Substitutions in a minibinder against alpha-ribazole phosphatase

A tryptophan on a helix marks this site on Thermonema alpha-ribazole phosphatase, amid other aromatic, aliphatic and charged side chains. The binder is a helical 66-residue chain. No experiment stands behind these structures or outcomes; all are computed.

Target: MKLYCLRHTTIADKYKSLCYGQKDVPLEETLFEKELKSLQAWLPAAFDVLLYSPLQRCARLAERLPARQKMAIPALKELSFGEWEGVSWNDIPEEALTAWMQDYVHRQPPGGESYKQLCERLHTVIDYTLELKQETVAWVTHAGCMRALLHLLLQIPLPLTFFTNLNTPAVVVFECKDGDWFLDCWNPPL

Starting binder: MKTYEELSPVERRLLLYLFRARVQGEDPRESYEEYRAAVEEAGEELEGAETLEDAEAALERILESQ

Predicted starting complex, target first:
């Protein structure tokens, strides 16, 4: 099975300085068609199944990608930042952000999720994806989820997954062969 | 090699700025250059984080040690 993990297109400029997490921020409409076209040139003509985050920045992209079956999966949402959602990163109290930075694997933003909790909910989606028994599956999701797959599929230590670059939009391709996972491609130029 | 507690307030803010870029799934290079320019304009220094590589190594140590 090939798993195509797709990061949504560019968000509206006025939201780029915010911690948005699961806040349902809109896409940049002036870039959407161009970025969609660049993304599609890299993808197969259609997927067997497409799973997507219900957040509009992912759902809007998912609606435009050809697939035989599409399903919204709440567990594909970005990390919840709780009370920090909608706050400028520069306005988050330095002490609180530092405490989270020092152990974001186990610590949560106030009312949010730890990175370990995100991995736990994604493990369920990985199991579901394998049970589909399809050749080509897509996830339309977020950077936090795509990085978590490095840990969940390849056993990369969670802190090290942050030292990867992802564009907006981005493609990551994993392959499962006889129960073993391979990273075929990470964030190619589109 | 500095621990987090040995960093200046300016250096600590730099690490948070780089961490933010990483959380958003971005290459921190632009963020580093923007912040470095702001520090220089304010007449401050980034002892022990004078390059992106030094600052990223410091961030990595903090993230790995937790």

Each round makes several binder substitutions together and is compared with the working design, initially the starting binder.

Round 1 puts glutamine in place of Glu26 and methionine in place of Leu59. The predicted consequence is a large loss. Leu59, in the third helix, rests against target Phe163, while loop residue Glu26 only grazes target Asn165. These mild changes leave no reliable pose, which the contacts do not explain.

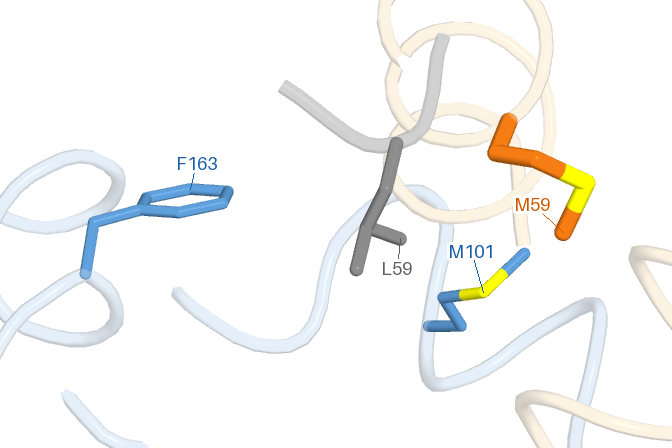
Methionine in place of Leu59, overlaid on the earlier pose near target Met101 and Phe163, with the old side chain gray, the new orange and target residues blue. Each close-up shows one of several predicted models, with close polar atoms joined by dashes; the text follows the consensus of the predictions, so the two can differ.

Round 2 has glutamate in place of Arg20, alanine in place of Gly25 and tyrosine in place of Leu63. Summary: a major predicted setback, with placement uncertain. First-helix Arg20 lies on target Trp89, and Leu63 meets target Met101, Tyr104 and Phe163. An acid or a bulky ring may suit these hydrophobic surfaces poorly.

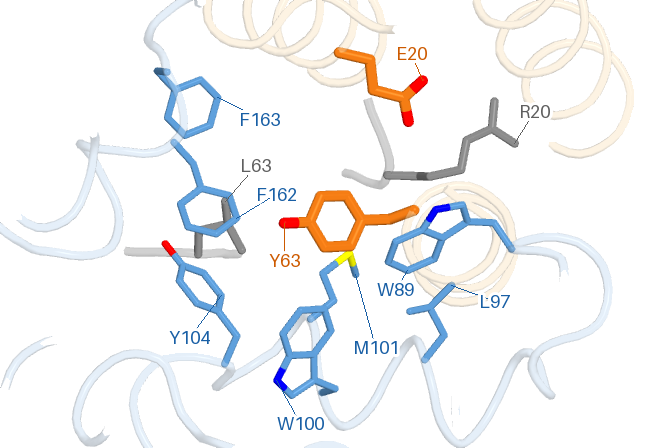
Tyrosine at 63 and glutamate at 20, overlaid near target Trp89, Met101, Tyr104 and Phe163.

Round 3 looks at histidine in place of Leu16 and glutamate in place of Gly25. Predicted call: sharply reduces binding. Leu16 covers target Glu94, Leu97, Thr98 and Met101, where a polar ring probably packs less well. No dependable complex emerges.

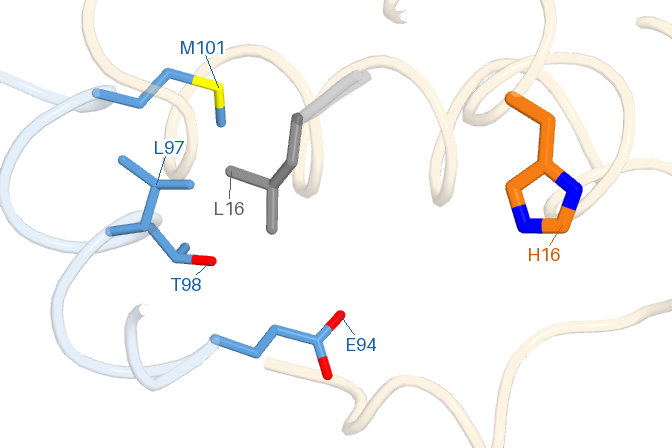
Histidine at 16, overlaid near target Glu94, Leu97, Thr98 and Met101.

Round 4 puts alanine in place of Arg12, asparagine in place of Phe19 and arginine in place of Asp27. The modelled consequence is a large loss, without a settled pose. Arg12 and Asp27 make only glancing contacts, but Phe19 sits among target Trp100, Met101, Tyr104 and Phe162, which a small amide is unlikely to satisfy.

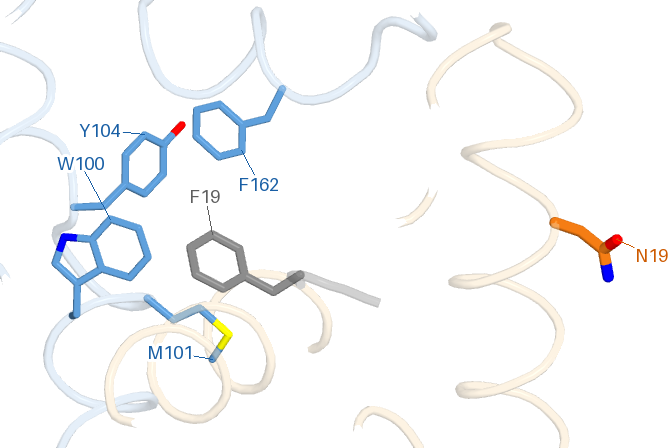
Asparagine at 19, overlaid near target Trp100, Met101, Tyr104 and Phe162.

Round 5, with tyrosine in place of Arg13 and glutamate in place of Gln24, is a severe predicted setback. Arg13 leans on target Glu94, so tyrosine removes a complementary charge. Gln24 touches target Trp89 and hydrogen-bonds through its backbone to target Arg7. The variant's position is unresolved.

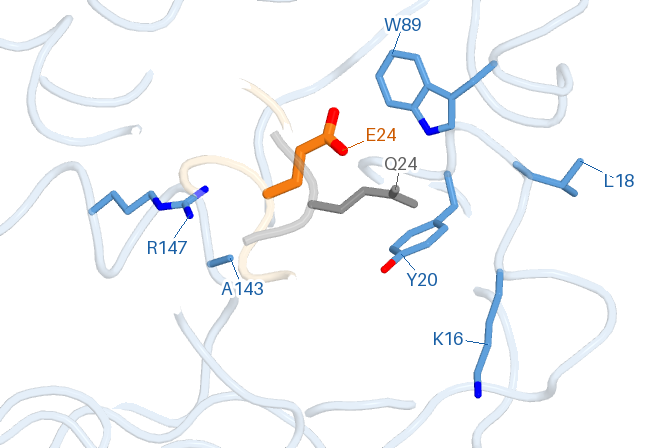
Glutamate at 24, overlaid near target Tyr20, Trp89 and Arg147.

Round 6 looks at histidine in place of Tyr4 and leucine in place of Phe19. Predicted call: much weaker binding, with no trustworthy pose. Loop residue Tyr4 covers target Thr98 and Met101. Leucine keeps position 19 hydrophobic but may not fill the space a ring does.

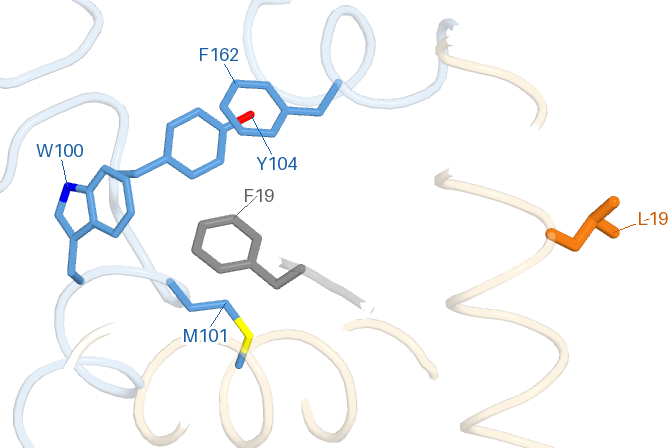
Leucine at 19, overlaid near target Trp100, Met101, Tyr104 and Phe162.

Round 7 puts lysine in place of Arg22, glutamate in place of Asp27 and arginine in place of Glu60. The computed consequence is a large loss, with docking uncertain. Arg22 lies against target Phe162 and Phe163 and hydrogen-bonds to target Asn165; lysine keeps the charge but lacks the flat guanidinium. Glu60 also touches that Phe163.

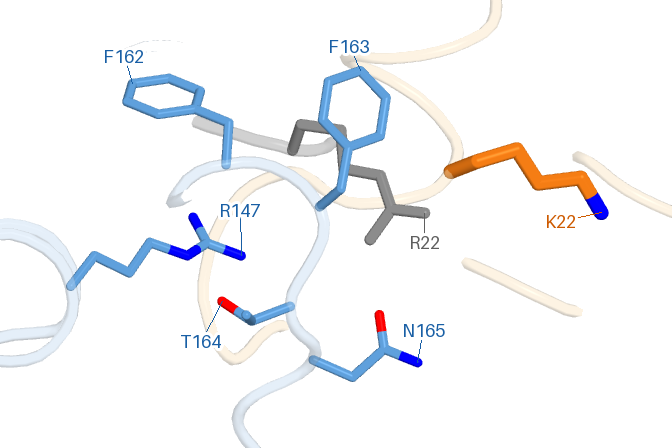
Lysine at 22, overlaid near target Arg147, Phe162, Phe163 and Asn165.

Round 8 pairs glutamate in place of Gln24 with arginine in place of Glu60. Summary: a major predicted setback, again without a credible pose. Glutamate preserves glutamine's shape but brings charge, and no side-chain hydrogen-bond donor, beside target Trp89.

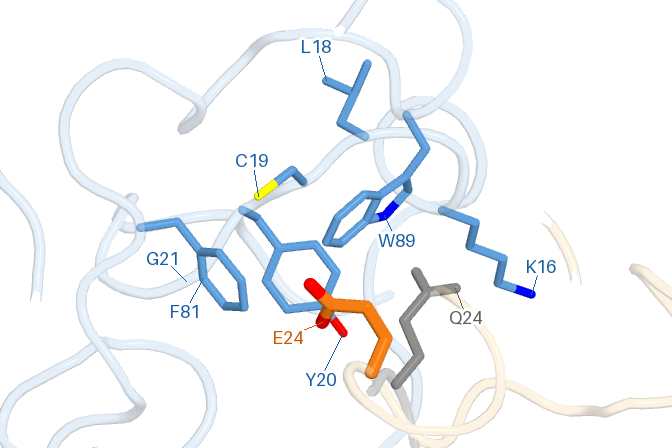
Glutamate at 24 with target Leu18, Tyr20, Phe81 and Trp89.

Round 9 looks at leucine in place of Phe19, glutamate in place of Ile62 and lysine in place of Leu63. Predicted call: greatly reduces binding. Ile62 normally meets target Gln102. Losing a ring and charging two hydrophobic positions plausibly undermines packing around target Met101, though the pose is unreliable.

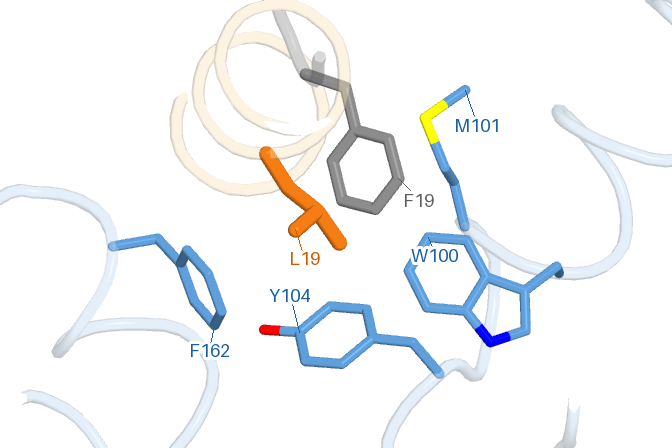
Leucine at 19 with target Trp100, Met101, Tyr104 and Phe162.

Round 10 puts lysine in place of Gln24 and serine in place of Gln66. The predicted consequence is a large loss, with no firm placement. Serine shortens the terminal contact with target Gln102 and Asp103, and a positive charge at 24 seems no more welcome than a negative one.

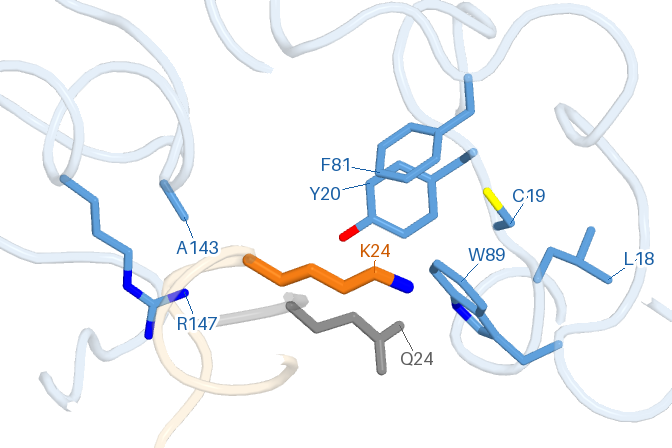
Lysine at 24, overlaid near target Tyr20, Trp89 and Arg147.

Round 11, with leucine in place of Gly25 and arginine in place of Glu60, is a severe modelled setback with an undetermined pose. Gly25 follows the first helix and skims target Arg7, Arg147 and Leu166. All three replacements tried accompany losses, suggesting that this turn needs glycine's smallness or flexibility.

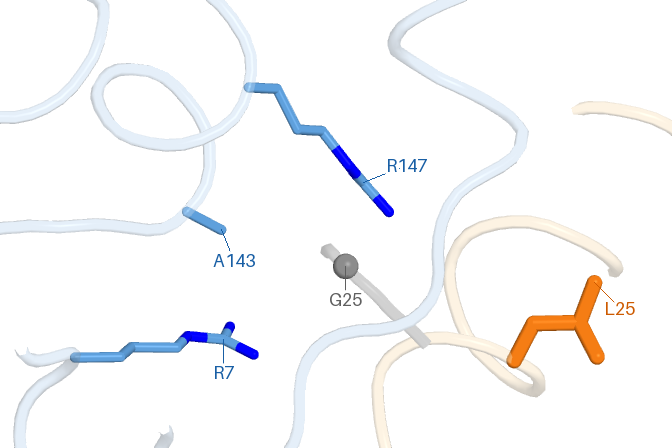
Leucine at 25, overlaid near target Arg7, Ala143 and Arg147.

Round 12 looks at glutamine in place of Arg12 and methionine in place of Gln24. Predicted call: far weaker binding, with placement doubtful. Arg12 only brushes target Glu94. Uncharged methionine also accompanies a loss at 24, so the amide itself may matter. Nothing has been carried forward so far.

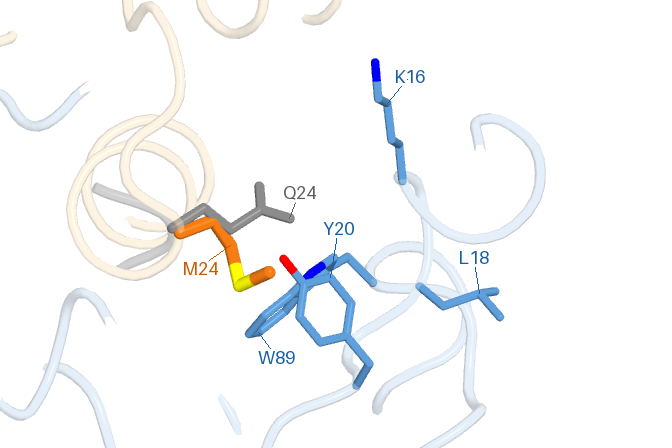
Methionine at 24 with target Lys16, Leu18, Tyr20 and Trp89.

Round 13 puts methionine in place of Arg20, histidine in place of Ala49 and leucine in place of Glu64. The predicted consequence is a gain, and all three enter the working design. Where Arg20 meets only target Trp89, methionine also reaches target Cys19, Phe81 and Leu97, a pocket that seems to prefer a flexible, uncharged chain. Position 64 moves from target Leu160 to Phe163, and loop position 49 makes no lasting contact. Binder Arg13 gains hydrogen bonds to the backbone of target Trp89 and Ile92, while binder Phe19 loses target Phe162 and binder Leu63 loses target Tyr104. The credit cannot be apportioned.

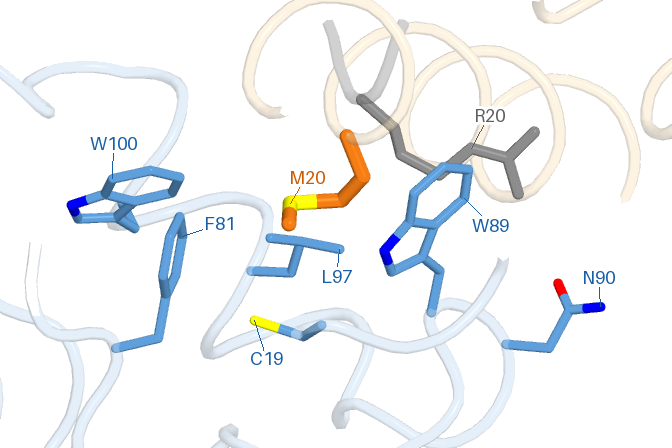
Methionine at 20 with target Cys19, Phe81, Trp89 and Leu97.

Round 14 has threonine in place of Tyr17 and alanine in place of Glu41. Summary: a predicted improvement, and both are kept. First-helix Tyr17 lies against target Trp89 and Asn90; threonine retains the former and hydrogen-bonds to the latter. Binder Met20 now reaches target Ile92, perhaps because its smaller neighbour allows closer seating. Position 41, in the second helix, stays off the interface.

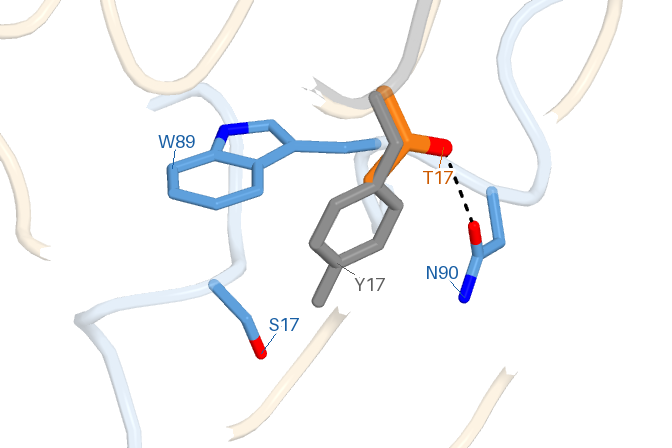
Threonine at 17 with target Ser17, Trp89 and Asn90.

Round 15 looks at tyrosine in place of Leu52, isoleucine in place of Glu56 and arginine in place of Glu60, all in the third helix. Predicted call: reduces binding, so none is kept. Positions 52 and 56 make no steady target contact, and 60 still touches target Phe163. Binder Arg22 gains a hydrogen bond to target Asn165 but approaches the like-charged target Arg147. Binder Arg13 loses target Asn90, and binder Thr17 loses target Trp89. The cost may therefore be indirect.

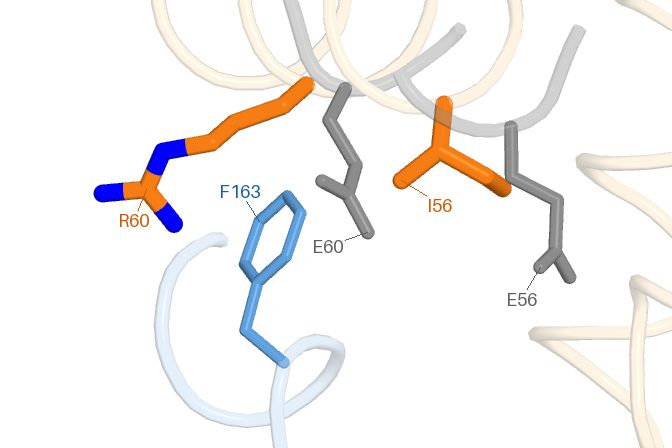
Arginine at 60 and isoleucine at 56, with target Phe163.

Round 16 puts aspartate in place of Glu11 and serine in place of Pro28, in the first and second helices. The predicted consequence is a gain, and both are kept. Neither position holds a target contact before or after. Binder Phe19 newly meets target Leu97, but the contacts offer little explanation.

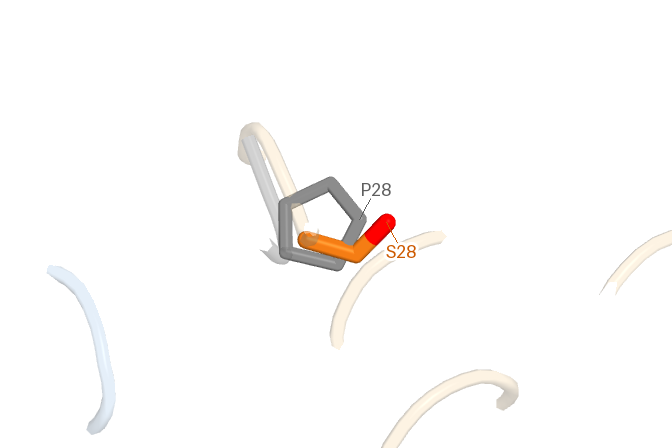
Serine in place of Pro28, with no target residue near enough to draw.

This is the best design overall, predicted to be far better than the start and with a confidently modelled interface. It carries Asp11, Thr17, Met20, Ser28, Ala41, His49 and Leu64.

Final binder: MKTYEELSPVDRRLLLTLFMARVQGEDSRESYEEYRAAVEAAGEELEGHETLEDAEAALERILLSQ

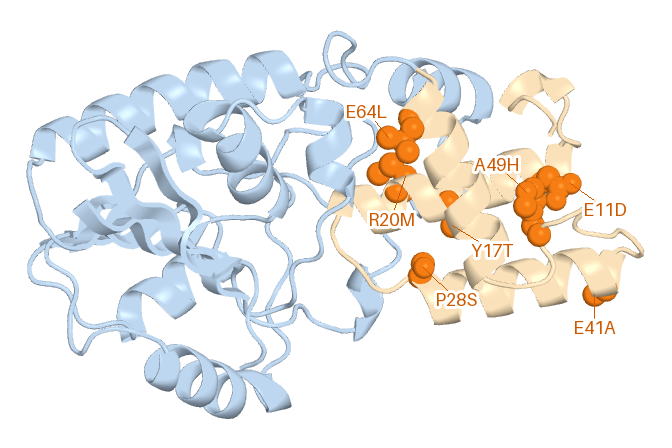
The final complex, target pale blue and binder pale orange, with side chains that differ from the start as orange spheres.

The predictions favor a hydrophobic first-helix face: leucine at 16 and an aromatic ring at 19 against target Leu97 and Met101, methionine at 20 between target Phe81, Trp89 and Ile92, and valine at 23 against target Phe81 and Trp100. Small Thr17 sits beside target Trp89, and third-helix Leu63 and Leu64 cover target Phe163.

They also favor a polar rim. Binder Arg12 forms a salt bridge with target Glu94, and Arg13 bonds to the backbone of target Trp89, Asn90 and Ile92. Binder Gln24 hydrogen-bonds to target Trp89 and the backbone of target Leu18 and Tyr20, while the binder backbone from 22 to 25 engages target Arg7 and Arg147. Although no substitution is tested alone, the predictions argue against shrinking Phe19, replacing Gln24 or Gly25, putting charge or polar rings at the hydrophobic positions, and placing arginine at 60.